The target is a rhodanese-like domain-containing protein from candidate phyla bacteria.

Target sequence: MPHSRSKFTFMTPPQHLDSLDPETFFAWQHKLEGIVIDVRSPLETAQGTLTKDTLEFNLYDPLFTSKIKTLDPTKHYFLYCATGNRSKAAKQLMSALGCTFVVDLQGGIVRARSEGF

Starting nanobody, numbered sequentially along the chain: QVQLVESGGGLVQAGGTLKLSCAASGSSLRIVLMAWYRQAPGKQRELVASIRSDDIINYADSVKGRFTISKDNAENTLYLRMNSLKPEDTAVYYCKALVDLSTGFEPYWGQGTQVTVSS

All structures and binding outcomes here are computed predictions, and none has been measured experimentally.

## Variant 1: position 52

Does leucine in place of the binder's Arg52 sacrifice predicted binding strength?

Result: Yes, a great deal of it. In CDR2, Arg52 rests against the target's Phe26 and hydrogen-bonds to its Leu50 backbone, despite the like charge of target Arg113 nearby. Leucine is shorter and cannot form that bond, which may explain why the variant finds no reliable binding position.

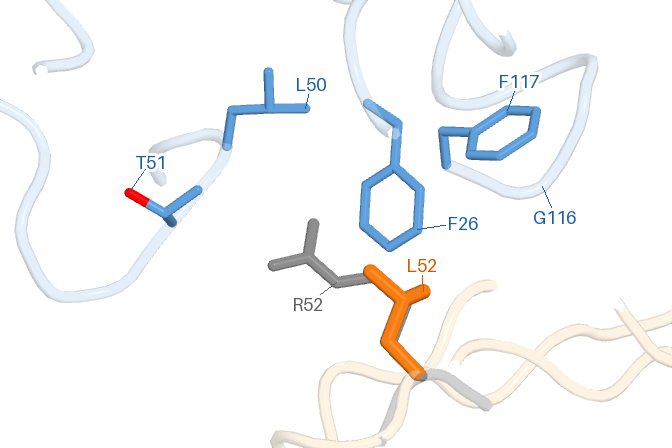
Leucine in place of Arg52, overlaid on the earlier pose near target Phe26 and Leu50, with the old side chain gray, the new one orange and target residues blue. Only one of the repeated predictions is pictured each time, with dashes for its possible hydrogen bonds; the text goes by what most predictions agree on, which may be fewer bonds.

## Variant 2: position 33

With phenylalanine in place of Leu33, is the binder predicted to bind less or more avidly than the best design so far?

Result: Much more avidly, and the edit is kept. In CDR1, leucine touches target Phe117, while the broader ring also covers Gly116, probably because glycine leaves room to approach the backbone. The binder shifts, its Asn58 hydrogen-bonding to the Gly116 backbone and its Phe105 reaching target Trp28.

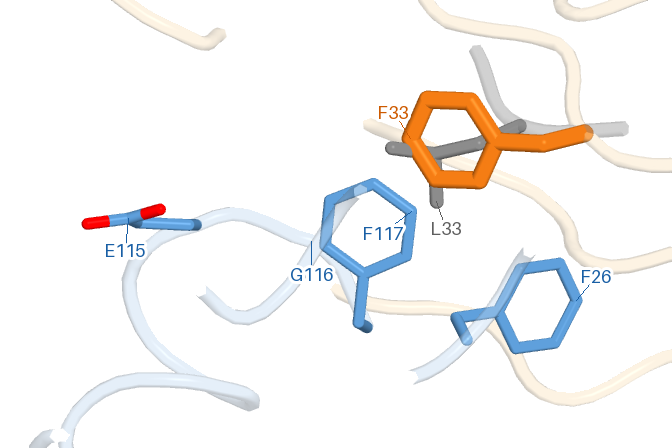
Phenylalanine in place of Leu33, beside target Gly116 and Phe117.

## Variant 3: positions 98 and 106

How is predicted binding affected by phenylalanine in place of Leu98 and tyrosine in place of Glu106, both in the binder's CDR3?

Result: Very negatively. Leu98 lies against target Met11 and Glu23, and Glu106 against target Thr9. With both replaced, no dependable complex emerges. The rings may crowd the interface, but this variant cannot separate their effects.

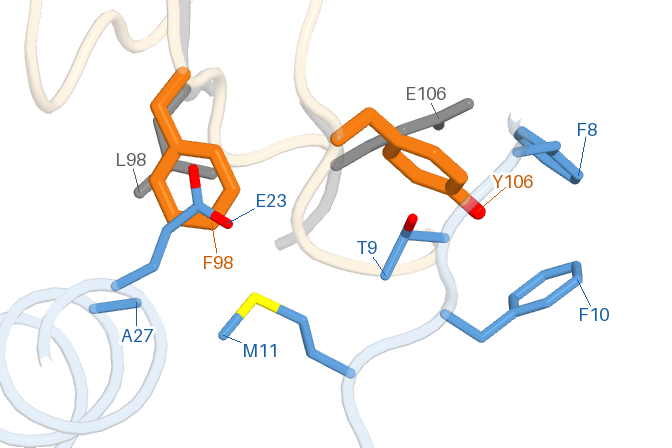
Phenylalanine in place of Leu98 and tyrosine in place of Glu106, near target Thr9, Met11 and Glu23.

## Variant 4: position 30

What does lysine in place of the binder's Arg30 do to predicted affinity?

Result: Nothing meaningful, and Arg30 stays. This CDR1 arginine only grazes target His30, and lysine makes no lasting contact, so there seems little to lose.

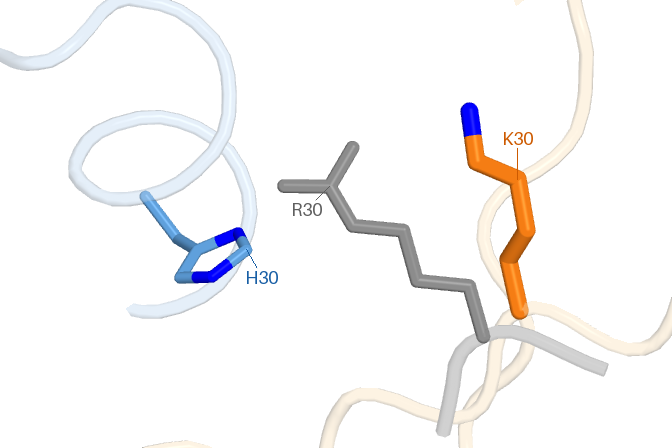
Lysine in place of Arg30, near target His30.

## Variant 5: positions 33 and 52

Would leucine in place of the binder's Phe33, with asparagine in place of its Arg52, be expected to hurt binding?

Result: Yes, severely, leaving no convincing bound arrangement. The first edit undoes the gain of variant 2. The second removes an arginine that lies against target Phe26 and Phe117 and hydrogen-bonds to the Leu50 and Phe117 backbones, a span asparagine is probably too short to cover. Both edits may contribute.

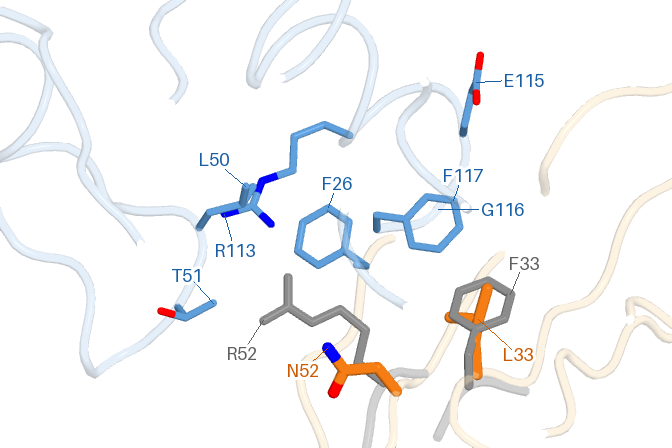
Leucine in place of Phe33 and asparagine in place of Arg52, near target Phe26, Leu50 and Phe117.

## Variant 6: position 100

Does tyrosine in place of the binder's Asp100 cost predicted binding strength?

Result: Yes, strength is lost. This CDR3 aspartate forms a salt bridge with target Lys31. Tyrosine leans against the lysine but is uncharged, and that contact apparently cannot replace the charge pairing.

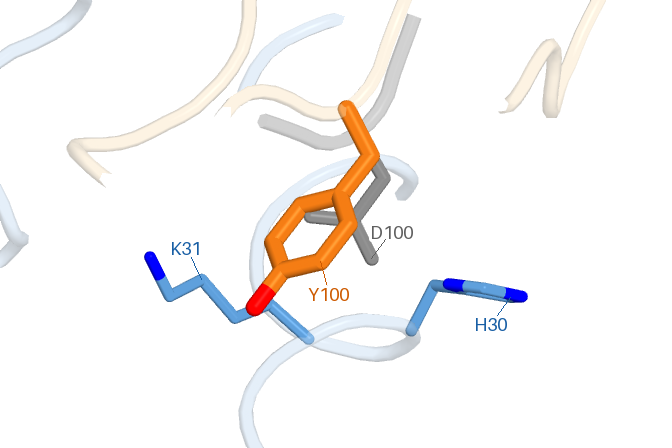
Tyrosine in place of Asp100, beside target Lys31.

## Variant 7: position 33

With methionine in place of Phe33, does the modelled binder hold the target less or more avidly than the best design so far?

Result: Less avidly. Methionine keeps the contact with target Phe117 but loses Gly116. A flexible hydrophobic chain seems a poor substitute for a flat ring here.

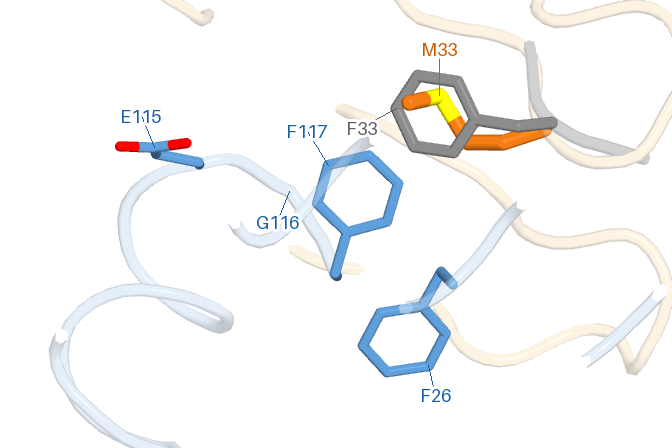
Methionine in place of Phe33, near target Gly116 and Phe117.

## Variant 8: positions 56 and 106

How does predicted binding respond to tyrosine in place of the binder's Ile56 and alanine in place of its Glu106?

Result: Positively, and both edits carry forward. In CDR2, isoleucine only brushes target Arg113, whereas tyrosine lies against it and forms a hydrogen bond. Alanine, meanwhile, gives up most of glutamate's contact with target Thr9. Aromatic rings often pair well with arginine, making tyrosine a plausible contributor, but neither edit is tested alone.

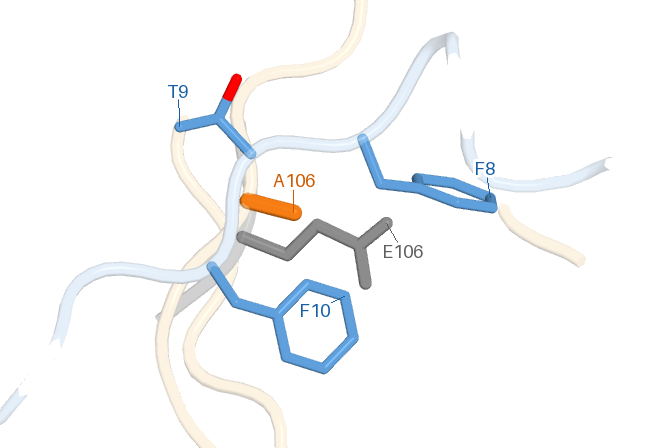
Alanine in place of Glu106, near target Thr9 and Phe10.

## Variant 9: position 56

What does phenylalanine in place of the binder's Tyr56 do to computed affinity?

Result: Affinity holds steady, and Tyr56 stays. Removing the hydroxyl costs the hydrogen bond to target Arg113, but the ring remains against it. That bond therefore appears dispensable.

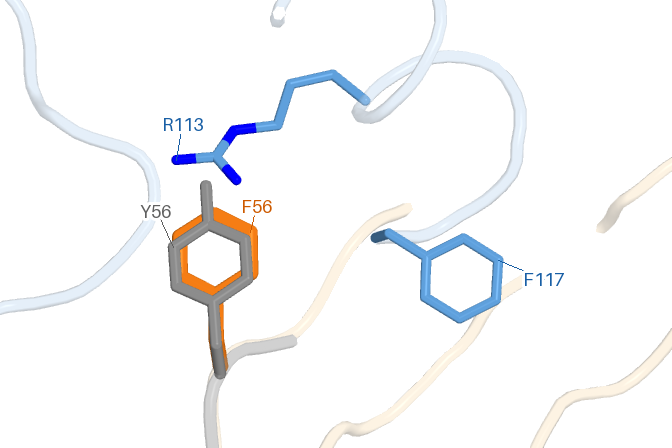
Phenylalanine in place of Tyr56, beside target Arg113.

## Variant 10: position 33

Is isoleucine in place of the binder's Phe33 predicted to hurt binding?

Result: Yes, binding suffers. Like leucine and methionine, isoleucine touches target Phe117 but misses Gly116. Hydrophobicity alone appears insufficient without the breadth of a ring.

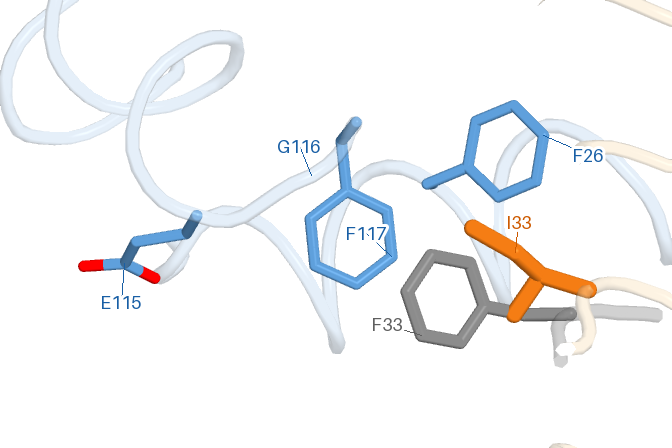
Isoleucine in place of Phe33, near target Gly116 and Phe117.

## Variant 11: position 96

Does asparagine in place of the binder's Lys96 sacrifice modelled binding strength?

Result: Yes, strength falls. At the base of CDR3, lysine forms a salt bridge with target Glu23. The shorter, neutral asparagine makes no stable contact, and the binder's Leu101 also loses touch with target Phe10. The charge pair may help position the loop.

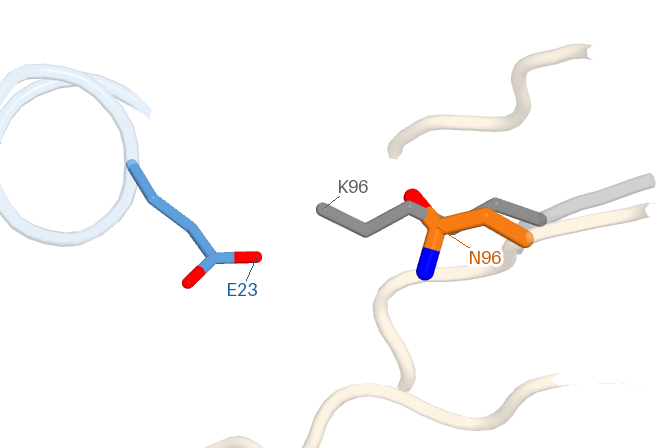
Asparagine in place of Lys96, near target Glu23.

## Variant 12: position 105

With proline in place of Phe105, is the binder expected to bind less or more avidly than the best design so far?

Result: More avidly, and the edit is kept. Proline retains phenylalanine's contacts with target Met11, Ala27, Trp28 and Lys31, and adds a hydrogen bond between its backbone and that of Met11. Elsewhere, binder Leu98 reaches target Ala27, Asp100 settles against Lys31, and Asn58 hydrogen-bonds to the Arg113 backbone. The compact, rigid proline may hold CDR3 in a better-fitting shape.

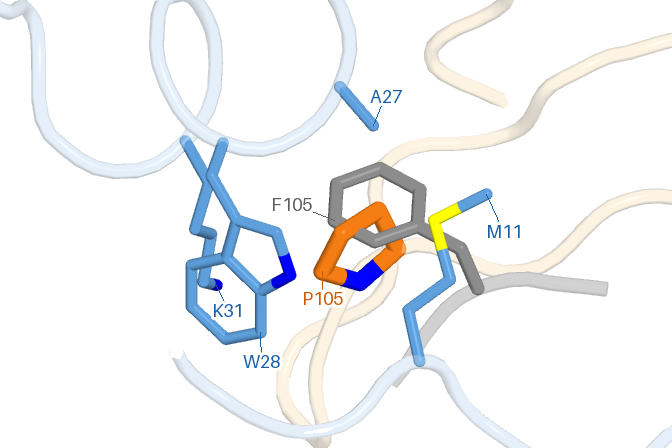
Proline in place of Phe105, among target Met11, Ala27, Trp28 and Lys31.

## Variant 13: position 98

How is computed binding affected by phenylalanine in place of the binder's Leu98, this time alone?

Result: Very negatively. Leucine fits among target Met11, Glu23 and Ala27. The ring trades Ala27 for Phe117, and binder Thr103 picks up target Phe10. These exchanges do not readily explain so large a loss, though a poor fit for the bulkier ring would also agree with variant 3.

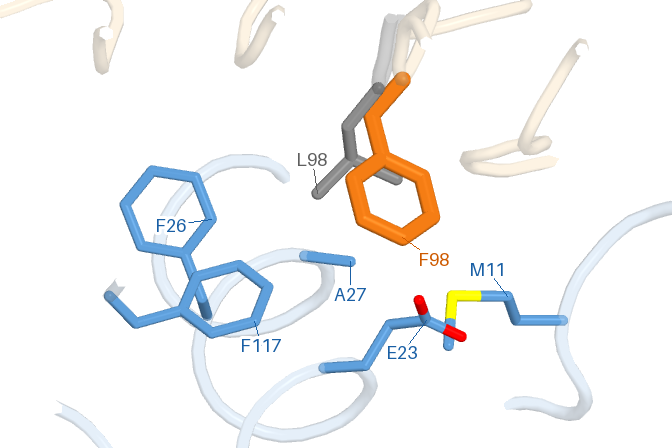
Phenylalanine in place of Leu98, among target Met11, Glu23, Ala27 and Phe117.

## Variant 14: positions 33 and 52

What do tyrosine in place of the binder's Phe33 and serine in place of its Arg52 do to predicted affinity?

Result: They lower it. Tyrosine still covers target Gly116 and Phe117, but serine loses arginine's hold on Phe26, Phe117 and the Leu50 backbone. Binder Leu98 also moves from target Met11 and Ala27 to Phe117. Losing arginine is the likelier cause, although tyrosine's own effect is not isolated.

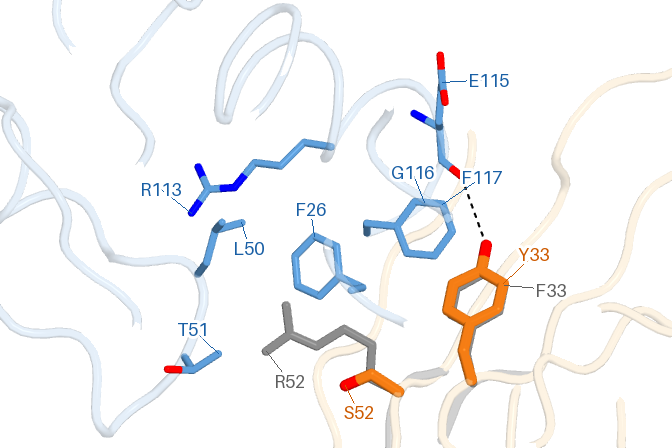
Tyrosine in place of Phe33 and serine in place of Arg52, near target Phe26, Leu50, Gly116 and Phe117.

## Variant 15: positions 32 and 53

Would proline in place of the binder's Val32, with asparagine in place of its Ser53, be expected to hurt binding?

Result: No, the pair is essentially neutral and is not kept. In CDR1, proline retains valine's contact with target His30 and adds Phe26, which binder Phe33 now reaches too. In CDR2, asparagine hydrogen-bonds to His30, which serine only skims. However, binder Leu98 exchanges target Met11 and Ala27 for Phe117, so gains and losses may cancel.

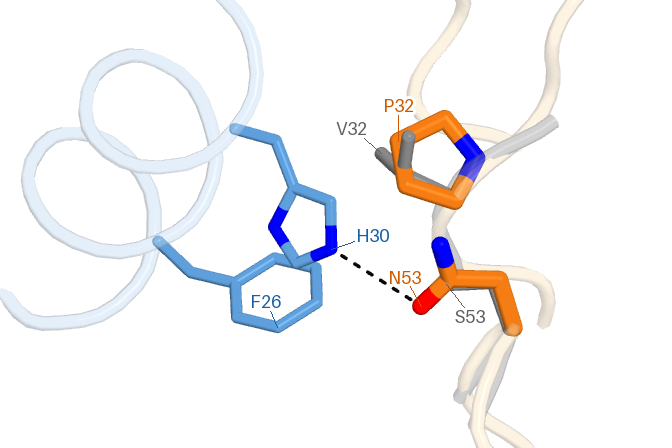
Proline in place of Val32 and asparagine in place of Ser53, near target Phe26 and His30.

## Variant 16: positions 107 and 108

Do valine in place of the binder's Pro107 and phenylalanine in place of its Tyr108 sacrifice predicted strength?

Result: No, strength is about the same, and neither CDR3 edit is kept. Valine trades proline's contact with target Met11 for Glu23 and a backbone hydrogen bond with Thr9. Phenylalanine meets target Phe8, whereas tyrosine has no regular partner. Binder Leu4 and Trp109 gain hydrogen bonds to the target's N-terminal stretch, but Leu98 leaves target Met11 and Glu23, perhaps offsetting the additions.

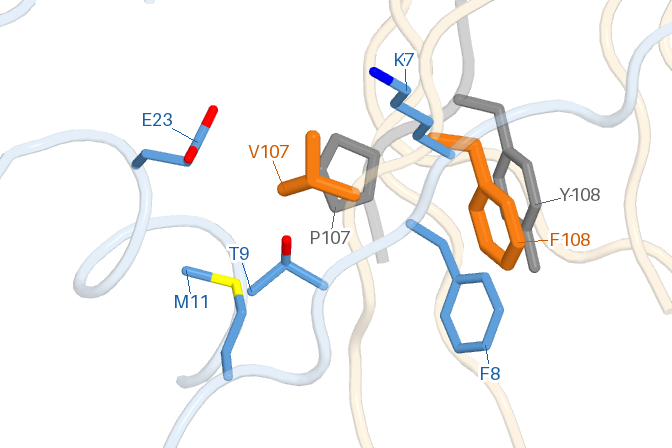
Valine in place of Pro107 and phenylalanine in place of Tyr108, near target Phe8, Thr9, Met11 and Glu23.

## Variant 17: positions 50 and 100

With isoleucine in place of Ser50 and glycine in place of Asp100, is the binder predicted to bind less or more avidly than the best design so far?

Result: Less avidly. In CDR2, isoleucine touches target Gly116 and Phe117 but lacks serine's hydrogen bond to the Gly116 backbone. Binder Phe33 shifts from Gly116 to target Glu23, and Arg52 loses Phe117, suggesting crowding. Glycine also removes the salt bridge with target Lys31, so either edit could be responsible.

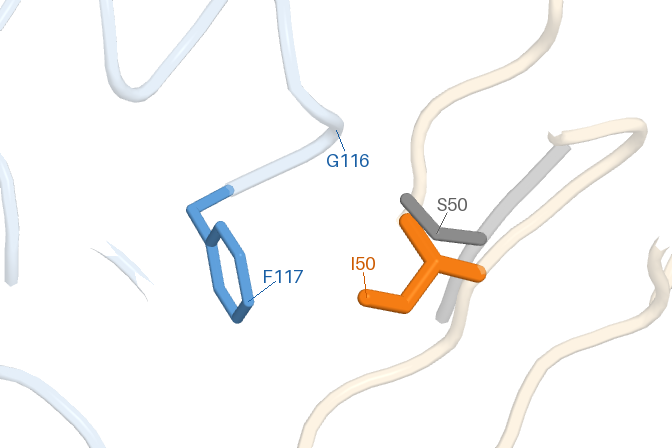
Isoleucine in place of Ser50, beside target Gly116 and Phe117.

## Variant 18: position 52

How is modelled binding affected by tyrosine in place of the binder's Arg52?

Result: Very negatively. Tyrosine still lies against target Phe26 and Phe117, but hydrogen-bonds to Gln29 instead of the Leu50 backbone. Binder Tyr56 and Asn58 both leave target Arg113, bonding instead to the target's Lys52 and Gly116 backbones, respectively. Arginine's combination of reach and hydrogen bonding seems hard to replace, even though it sits near a like charge.

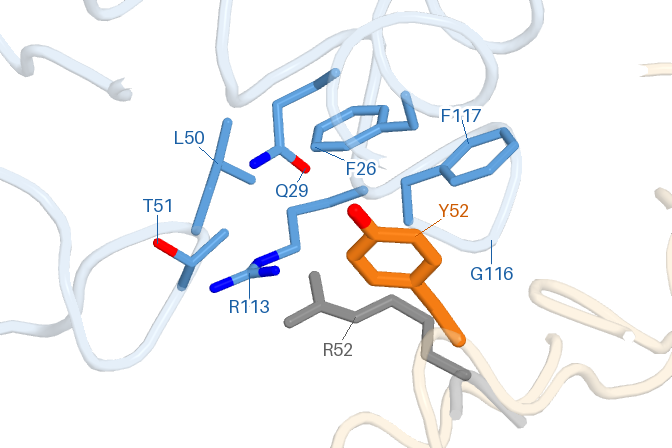
Tyrosine in place of Arg52, near target Phe26, Gln29, Leu50 and Phe117.

## The best design overall

Variant 12 is the best, carrying Phe33, Tyr56, Pro105 and Ala106. It is predicted to bind far better than the starting nanobody, with a confidently modelled interface.

Final sequence: QVQLVESGGGLVQAGGTLKLSCAASGSSLRIVFMAWYRQAPGKQRELVASIRSDDYINYADSVKGRFTISKDNAENTLYLRMNSLKPEDTAVYYCKALVDLSTGPAPYWGQGTQVTVSS

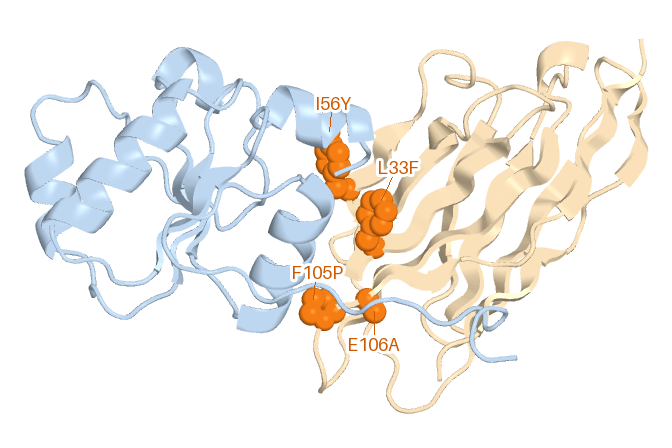
The final complex, with the target pale blue, the binder pale orange and side chains that differ from the start as orange spheres.

## What this target wants

Around the target's Gly116 and Phe117, the predictions favor phenylalanine at binder position 33 over leucine, isoleucine or methionine. They favor arginine at 52, spanning target Phe26, Phe117 and the Leu50 backbone, and every variant lacking it fares worse. Tyrosine or phenylalanine serves at 56 against target Arg113. A small hydrogen-bonding residue seems to suit position 50, though that is not tested alone.

In CDR3, the predictions favor complementary charges, with Lys96 facing target Glu23 and Asp100 facing target Lys31. Near target Met11 and Ala27, they prefer leucine at 98 and proline at 105 to phenylalanine at either position.

They argue against breaking those salt bridges, replacing Arg52 or enlarging Leu98 to a ring. Extra contacts near target His30 or the target's N-terminal stretch bring no clear predicted gain in the variants tried, where they come at the expense of existing ones.